The target is acyl carrier protein from Gammaproteobacteria.

Target sequence: MTSIQNQIEELLGTFWDEREIAIASDPTSINDLGAPMDSLTACEAMIDIDVIVGKKVPVEVVIRNGGYESRDQFIQQVTEGVLTYLGKGNE

Starting binder, a nanobody numbered sequentially along its chain: EVQLVESGGGLVQAGGSLGLSCSASGLISSIIFMGWYRQAPGKQREFVARIFKDGSTDYADTVKGRFTISRDNAKNTVYLQMNSLKPEDTAVYYCSSYLLLRGQYWGQGTLVTVSS

The predicted pose of the binder on its target:
């Protein structure tokens, strides 16, 4: 068990949930019918991820083109990408 | 959008103990973690400890084993128990919270002086 994995997953869940609330409460938001989280929005989460992990994680190696279709997909895929990068990278 | 109020600073002799507290109000639902930093005269502000909603903690190496961070989720308050204090621990201690998408917020700081 790694506490860093749990911290990343918790942040991503909060990020998703707050984006979902913001869209619902702002009728002028783009209502993207079938793309709950586009890749541009998902890149914003990496700002907070960098703070948690203490280093810059490149968005281009983590965030998929086309965005994410569910909360679980977002959390799982982004967490996996971050951890994979960190496992390669601490020289 | 978040207000942080520290308390508990003061003068203590080396080897002594001191507890700090920090209460958060405002946009607390976005808080990812809270913690403490410190700044000694002529030095850069340095990380001391942080605690996440799930209770996991991180400590700077210089304080591990002597300082304990804890959290009262119902009150949105974090505590820093400082034991075995050394003159090197003398600093202004800042409560901090990190808010999703908004970054880090700071309290006004509370002075801790450890005399030898």
């Amino acid at each position: 068990m790694t506490s860093i994995q749990n911290q990343i997953e918790e942040l991503l869940g909060t990020f998703w949930d707050e984006r979902e609330i913001a869209i619902a409460s702002d009728p002028t938001s783009i209502n993207d019918l079938g793309a709950p989280m586009d890749s541009l929005t998902a890149c914003e989460a990496m700002i907070d991820i960098d703070v948690i992990v203490g280093k810059k994680v490149p968005v281009e190696v983590v965030i998929r083109n086309g965005g994410y279709e569910s909360r679980d997909q977002f959390i799982q895929q982004v967490t996996e990408g971050v951890l994979t990068y960190l496992g390669k990278g601490n020289e | 959008e978040v207000q942080l109020v520290e308390s508990g600073g003061g003068l203590v002799q080396a080897g002594g103990s001191l507890g700090l507290s920090c209460s958060a109000s405002g946009l607390i639902s976005s808080i990812i973690f809270m913690g403490w930093y410190r700044q000694a005269p002529g030095k850069q502000r340095e990380f001391v400890a942080r605690i996440f909603k799930d209770g996991s903690t991180d400590y700077a190496d210089t304080v591990k084993g002597r300082f304990t961070i804890s959290r009262d989720n119902a009150k949105n308050t974090v505590y820093l128990q400082m034991n075995s204090l050394k003159p090197e621990d003398t600093a202004v201690y800042y409560c901090s919270s990190y808010l999703l998408l908004r970054g880090q917020y700071w309290g006004q700081g509370t002075l801790v002086t450890v005399s030898s």

Every structure and binding call here comes from prediction, and none has been measured.

What happens when the binder's CDR2 takes the change Phe52Tyr?

Prediction: The modelled interface deteriorates sharply. In the baseline, which is the best design so far, Phe52 rests against the target's Gln7 and Ile52, but the variant has no reliable pose. Tyrosine adds only a hydroxyl, so this spot may lack the room or the hydrogen-bond partner that the group needs.

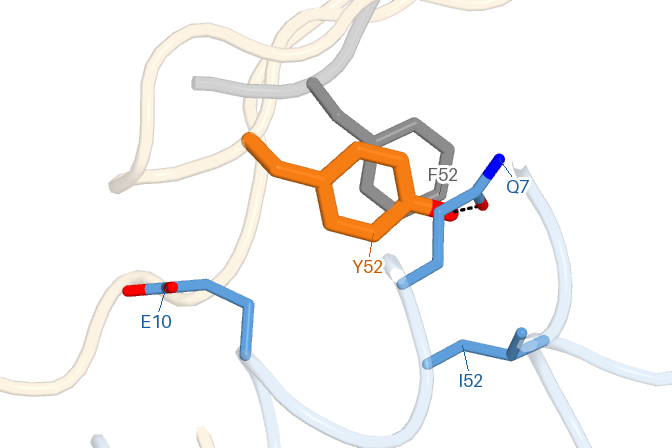
Phe52Tyr beside target residues Gln7, Glu10 and Ile52, with the old side chain gray, the new one orange and the target's residues blue. The close-ups each come from a single predicted structure, whose polar contacts are dashed; the text goes by what most predictions agree on, which may be fewer bonds.

How does Asp58Ser, also in CDR2, compare?

Prediction: It is inferior by the score. The binder's Asp58 only grazes the target's Gln7, yet with the shorter, uncharged serine the complex cannot be modelled with confidence. So faint a contact does not explain the loss.

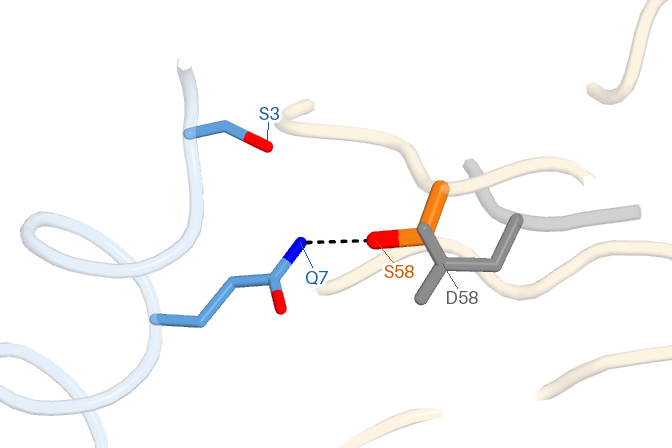
Asp58Ser with target residues Ser3 and Gln7.

Can lysine stand in for arginine in CDR2, as Arg50Lys?

Prediction: The change is predicted to diminish binding greatly. The binder's Arg50 hydrogen-bonds to the backbone of the target's Ile52, and the variant finds no dependable placement. Lysine keeps the positive charge, which suggests that arginine's reach and its flat, hydrogen-donating guanidinium group matter too.

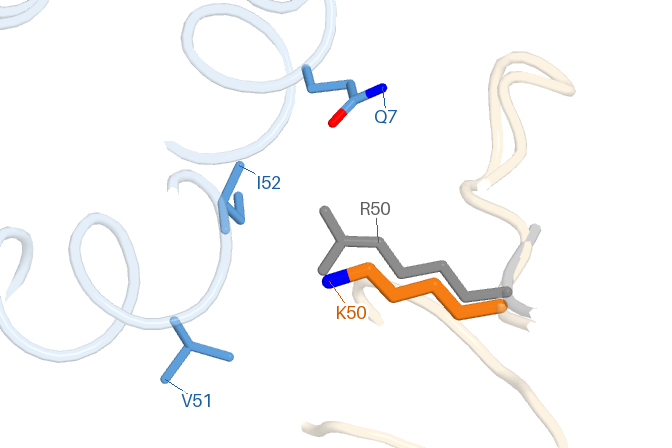
Arg50Lys with target residues Gln7, Val51 and Ile52.

What about a neutral amide at the same position, Arg50Asn?

Prediction: This variant is far inferior by the score, and its pose is uncertain. Asparagine can donate hydrogen bonds, but it is probably too short to reach the backbone of the target's Ile52. The starting design remains the baseline.

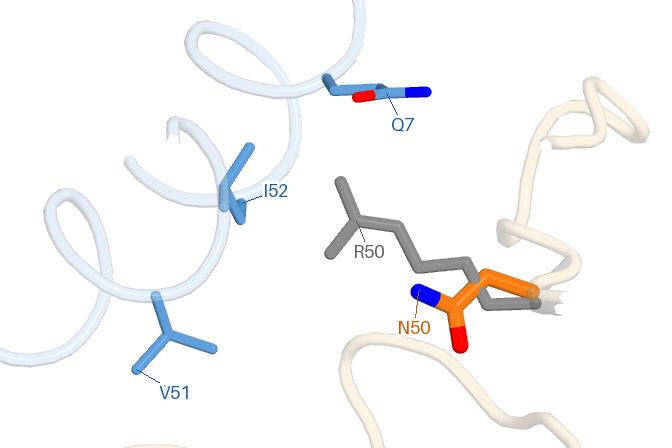
Arg50Asn laid onto the baseline's pose, with target residues Gln7, Val51 and Ile52.

What does Leu100Pro do in CDR3?

Prediction: The modelled interface improves. The binder's Leu100 lies against the target's Leu11, Thr14, Phe15, Glu18 and Asp48. Proline keeps the contacts with Leu11, Thr14 and Phe15, which suit its nonpolar ring, and draws away from the acidic residues.

Over in CDR2, Lys53 gains a salt bridge to the target's Glu10, Ser56 gains a hydrogen bond to the target's Ser3, and Asp54 no longer sits close to the like charge of Glu10. The benefit may therefore come from how the whole binder settles. Pro100 enters the baseline.

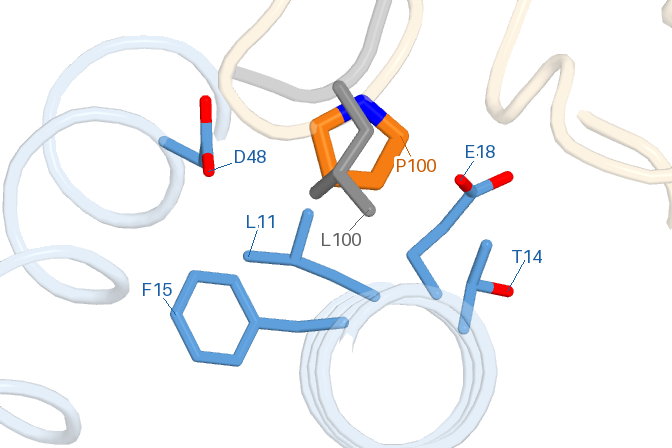
Leu100Pro with target residues Leu11, Thr14, Phe15, Glu18 and Asp48.

How do Ser30Asp, Phe52Trp and Arg102Tyr fare together, one in each CDR?

Prediction: They are predicted to diminish binding severely, and no trustworthy pose emerges. In the baseline, the binder's Ser30 hydrogen-bonds to the target's Glu18, and its Arg102 forms a salt bridge with the same residue. The variant brings a negative charge toward that glutamate and takes a positive one away. Tryptophan may also crowd the place where Phe52 meets the target's Gln7 and Ile52. Any of these changes could be responsible.

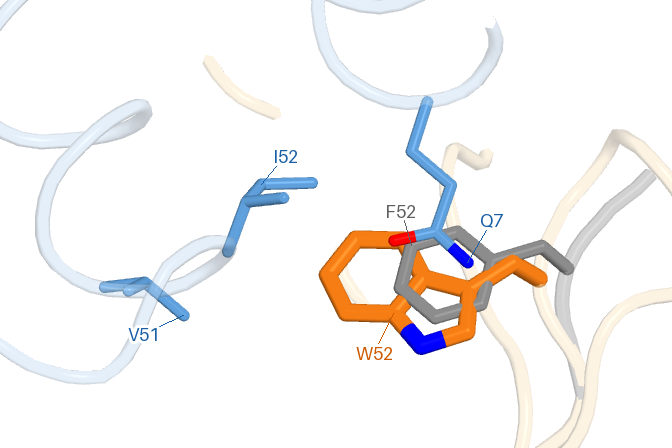
Phe52Trp in the variant laid onto the baseline's pose, with target residues Gln7, Val51 and Ile52.

What follows from reversing a CDR2 charge with Asp54Arg?

Prediction: The change is predicted to boost binding. The binder's Asp54 only brushes the target's Ser3 and Asn6, whereas Arg54 lies against the target's Glu10 and makes a backbone hydrogen bond with it. Removing a negative charge near this glutamate plausibly lets the loop settle closer, though Arg54 forms no salt bridge.

The binder's Phe52 now meets Glu10 too, Lys53 trades its salt bridge for a backbone hydrogen bond to that residue, and Arg50 gains a hydrogen bond to the target's Gln7. In exchange, Phe33 eases off the target's Val51 and Pro100 off its Phe15. Arg54 is carried forward.

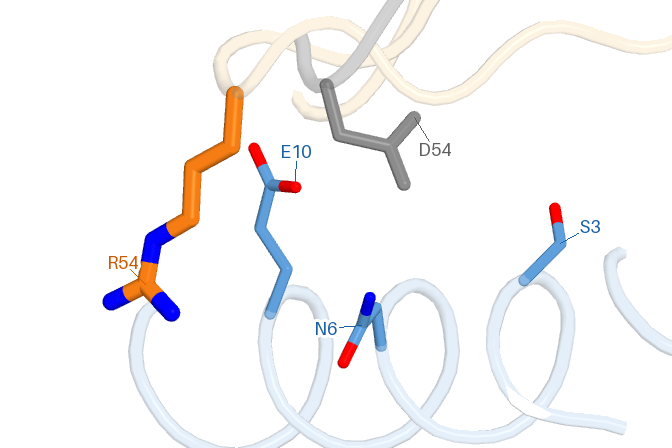
Asp54Arg with target residues Ser3, Asn6 and Glu10.

What if Ile32Trp in CDR1 is combined with Arg50Ile and Ser56Tyr in CDR2?

Prediction: The modelled interface deteriorates badly, leaving no credible pose. The binder's Ile32 sits against the target's Leu11 and Thr14, and Ser56 hydrogen-bonds to the target's Ser3 and Gln7. Large rings may fit neither place. Isoleucine, meanwhile, cannot make Arg50's hydrogen bonds to the target's Gln7 and Ile52 backbone. That fits the earlier results at position 50, but this variant cannot separate the causes.

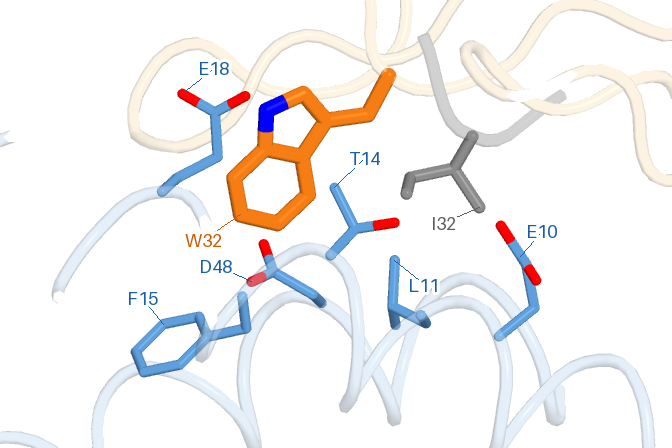
Ile32Trp with target residues Glu10, Leu11, Thr14, Phe15, Glu18 and Asp48.

And if Thr57Ala and Asp58Asn in CDR2 come with Gln104Met in CDR3?

Prediction: The variant is superior by the score. The binder's Asp58 by now hydrogen-bonds to the target's Gln7, and Asn58 keeps that bond while shedding a negative charge, which may suit an acidic target. Ala57, like the threonine before it, hardly reaches Gln7, and position 104 has no lasting target contact with either side chain. Elsewhere, Phe33 returns to the target's Val51. No single change can claim the gain, and all three join the baseline.

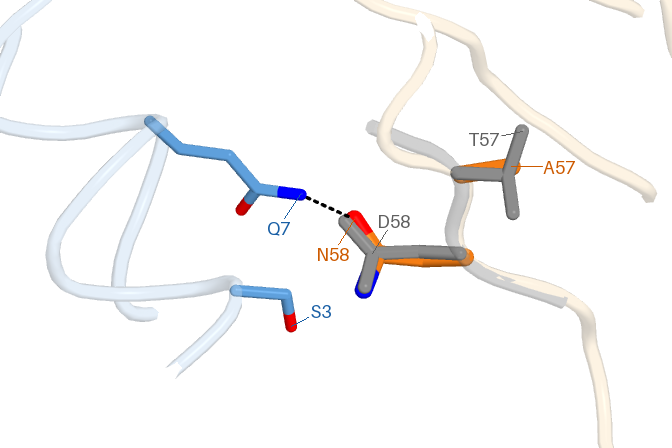
Asp58Asn and Thr57Ala with target residues Ser3 and Gln7.

Where does Tyr98Leu in CDR3 leave the design?

Prediction: It ends up far inferior by the score, without a convincing pose. The binder's Tyr98 hydrogen-bonds to the target's Asp48 while lying against both Asp48 and Val51. Leucine is hydrophobic but has neither the hydroxyl nor the broad ring, so it probably cannot serve this partly charged, partly nonpolar patch.

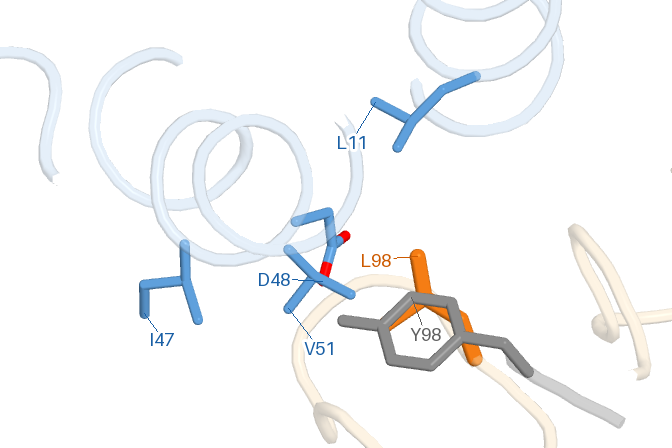
Tyr98Leu with target residues Leu11, Ile47, Asp48 and Val51.

What about its CDR3 neighbour, with Leu99Asn?

Prediction: This change is predicted to diminish binding greatly, and the variant cannot be placed reliably. The binder's Leu99 makes only glancing contact with the target's Asp48, so direct contacts do not account for the result. The leucine may instead support the loop's shape in a way that polar asparagine cannot.

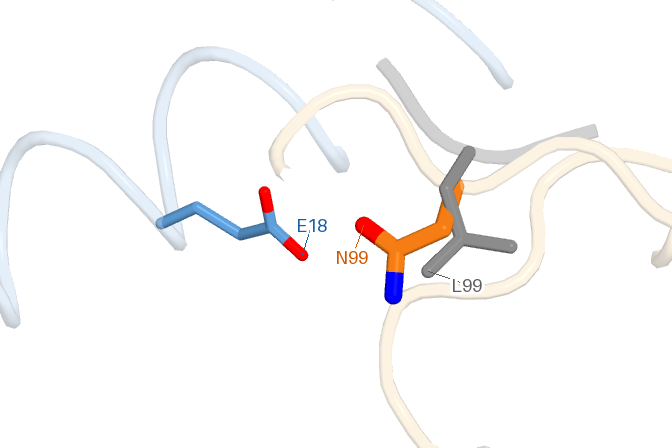
Leu99Asn laid onto the baseline's pose, with target residue Glu18.

How does the binder respond to Ser30Arg, Ala57Thr and Tyr98Leu at once?

Prediction: The modelled interface deteriorates steeply, and the pose is again in doubt. Arginine replaces the serine that hydrogen-bonds to the target's Glu18, and threonine returns to a position at the edge of the target's Gln7. Tyr98Leu, which removes the hydrogen bond to the target's Asp48, causes a large loss even alone. The other changes do not rescue it, and their own effects remain unknown.

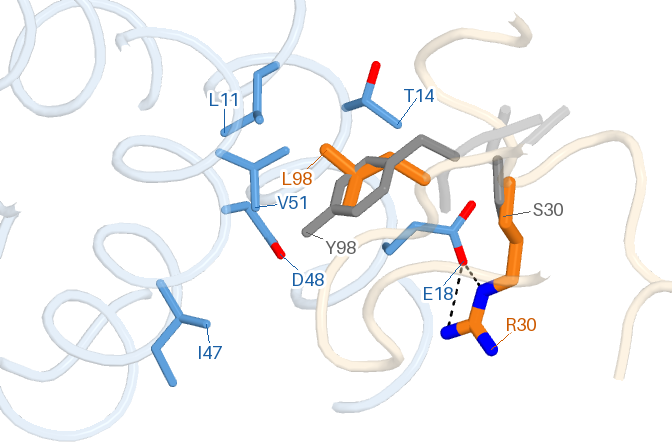
Tyr98Leu and Ser30Arg with target residues Leu11, Thr14, Glu18, Ile47, Asp48 and Val51.

What comes of Arg54His and Ser56Asn in CDR2, along with Pro100Tyr in CDR3?

Prediction: The combination is far inferior by the score and yields no secure pose. It alters the binder's Arg54, which lies on the target's Glu10, and Ser56, which hydrogen-bonds to the target's Gln7. It also puts a large ring where Pro100 now only skims the target's Leu11, Thr14, Phe15, Glu18 and Asp48. Crowding at position 56 or 100 is plausible, but neither is isolated here.

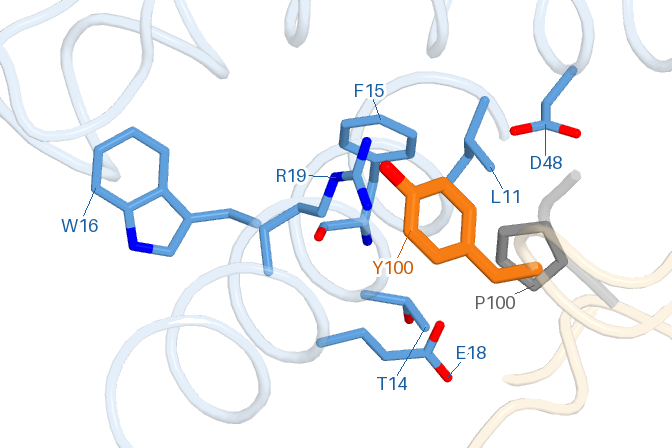
Pro100Tyr in the variant laid onto the baseline's pose, with target residues Leu11, Thr14, Phe15, Trp16, Glu18, Arg19 and Asp48.

What is the effect of Phe33Leu in CDR1?

Prediction: The change is predicted to diminish binding markedly. The binder's Phe33 presses on the target's Val51, while the smaller leucine loses that contact and merely grazes the target's Ile52. In CDR3, Pro100 gains contact with the target's Thr14, but Leu101 comes away from its Ile47. Hydrophobic character alone seems insufficient at position 33 without the ring's shape and reach.

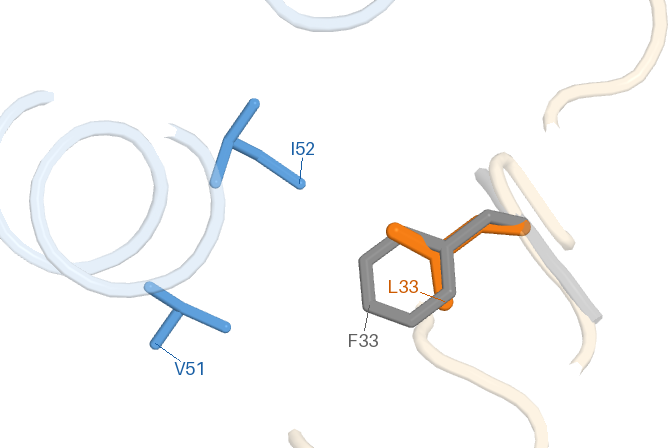
Phe33Leu with target residues Val51 and Ile52.

What happens if Pro100Leu restores the original CDR3 residue?

Prediction: The variant is about level with the baseline by the score. Leucine rests on the target's Thr14, Phe15 and Glu18, where proline makes only light contact, yet the extra packing brings no clear gain. Proline's earlier advantage seems to depend on the rest of the binder, whose CDR2 has since changed. The baseline keeps Pro100.

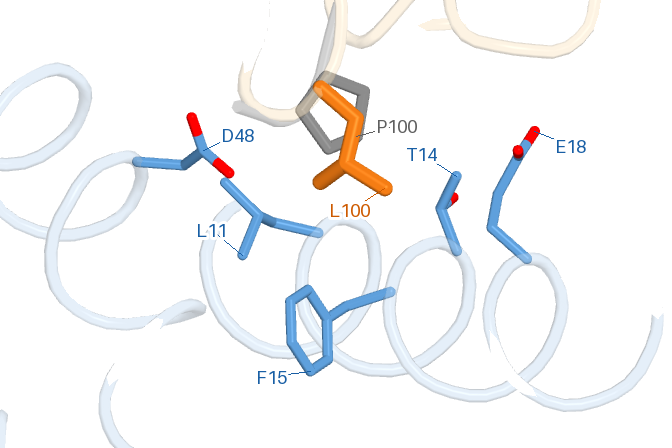
Pro100Leu with target residues Leu11, Thr14, Phe15, Glu18 and Asp48.

How does a larger ring in CDR1 fare, with Phe33Trp?

Prediction: The modelled interface deteriorates heavily, and no reliable pose is found. Tryptophan may be too bulky for the space where the binder's Phe33 meets the target's Val51. Together with the leucine result, this suggests that the position needs a close match of size and shape.

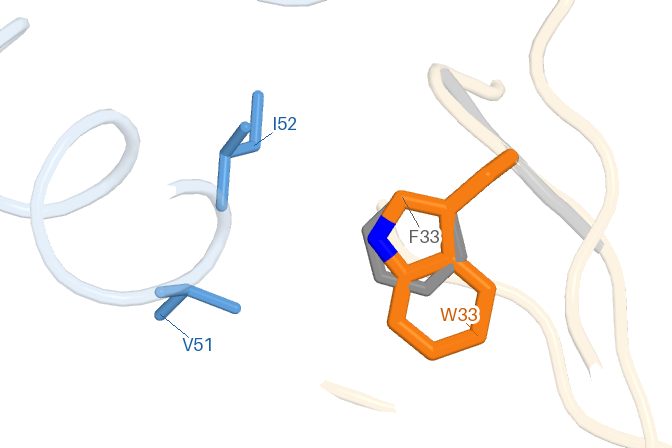
Phe33Trp laid onto the baseline's pose, with target residues Val51 and Ile52.

What does Arg54His do by itself in CDR2?

Prediction: It is predicted to leave binding essentially unchanged. Histidine keeps the backbone hydrogen bond to the target's Glu10, adds another hydrogen bond to it, and lies against the target's Asn6, Gln7 and Glu10. Meanwhile, the binder's Arg50 loses its bond to Gln7, and Phe52 loses contact with Glu10.

Histidine is mostly uncharged at neutral pH, so a full positive charge appears unnecessary here. The earlier loss with Arg54His, Ser56Asn and Pro100Tyr therefore probably involves at least one of the other two changes. The baseline keeps Arg54.

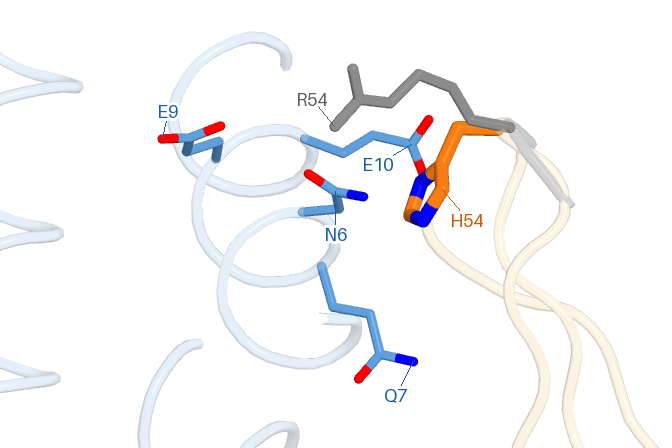
Arg54His with target residues Asn6, Gln7, Glu9 and Glu10.

The best design overall carries Asp54Arg, Thr57Ala, Asp58Asn, Leu100Pro and Gln104Met. It is far superior to the starting design by the score, although its predicted interface is only moderately confident.

Its sequence is: EVQLVESGGGLVQAGGSLGLSCSASGLISSIIFMGWYRQAPGKQREFVARIFKRGSANYADTVKGRFTISRDNAKNTVYLQMNSLKPEDTAVYYCSSYLPLRGMYWGQGTLVTVSS

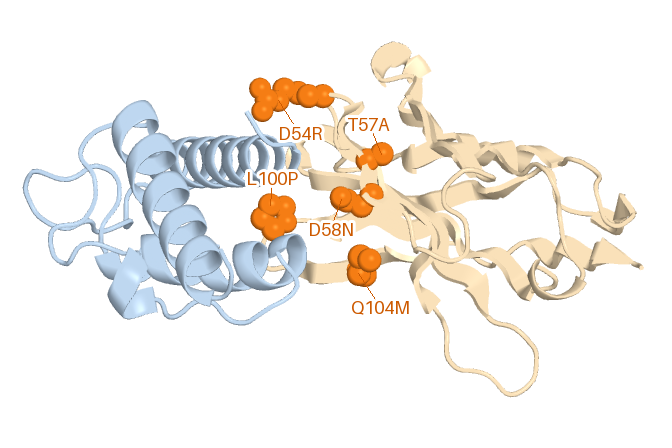
The whole final complex, with the target pale blue, the binder pale orange and the side chains that differ from the start as orange spheres.

What, then, does this target want from a binder? The predictions favor aromatic side chains of the right size against its helices: the binder's Phe33 on the target's Val51, Phe52 on the target's Gln7, Glu10 and Ile52, and Tyr98 on the target's Val51 with a hydrogen bond to Asp48. They also favor arginine at binder position 50, long enough to reach both the target's Gln7 and its Ile52 backbone.

Around these, the predictions favor arginine or histidine at binder position 54, beside the target's Glu10, and proline or leucine at 100. Small polar side chains supply further modelled hydrogen bonds, from the binder's Ser30 to the target's Glu18 and from Ser56 and Asn58 to the target's Gln7. Nonpolar contact comes from the binder's Ile32 on the target's Leu11 and Thr14, and from Leu101 on its Phe15, Glu44 and Ile47, with a backbone hydrogen bond to Asp48. None of these supporting residues at 30, 32, 56 or 101 is tested by a single change.

The predictions argue against an acidic side chain at binder position 54, lysine or asparagine at 50, tyrosine at 52, leucine or tryptophan at 33 and leucine at 98. They also disfavor serine at 58 and asparagine at 99, so even a residue with little target contact may not be free to change.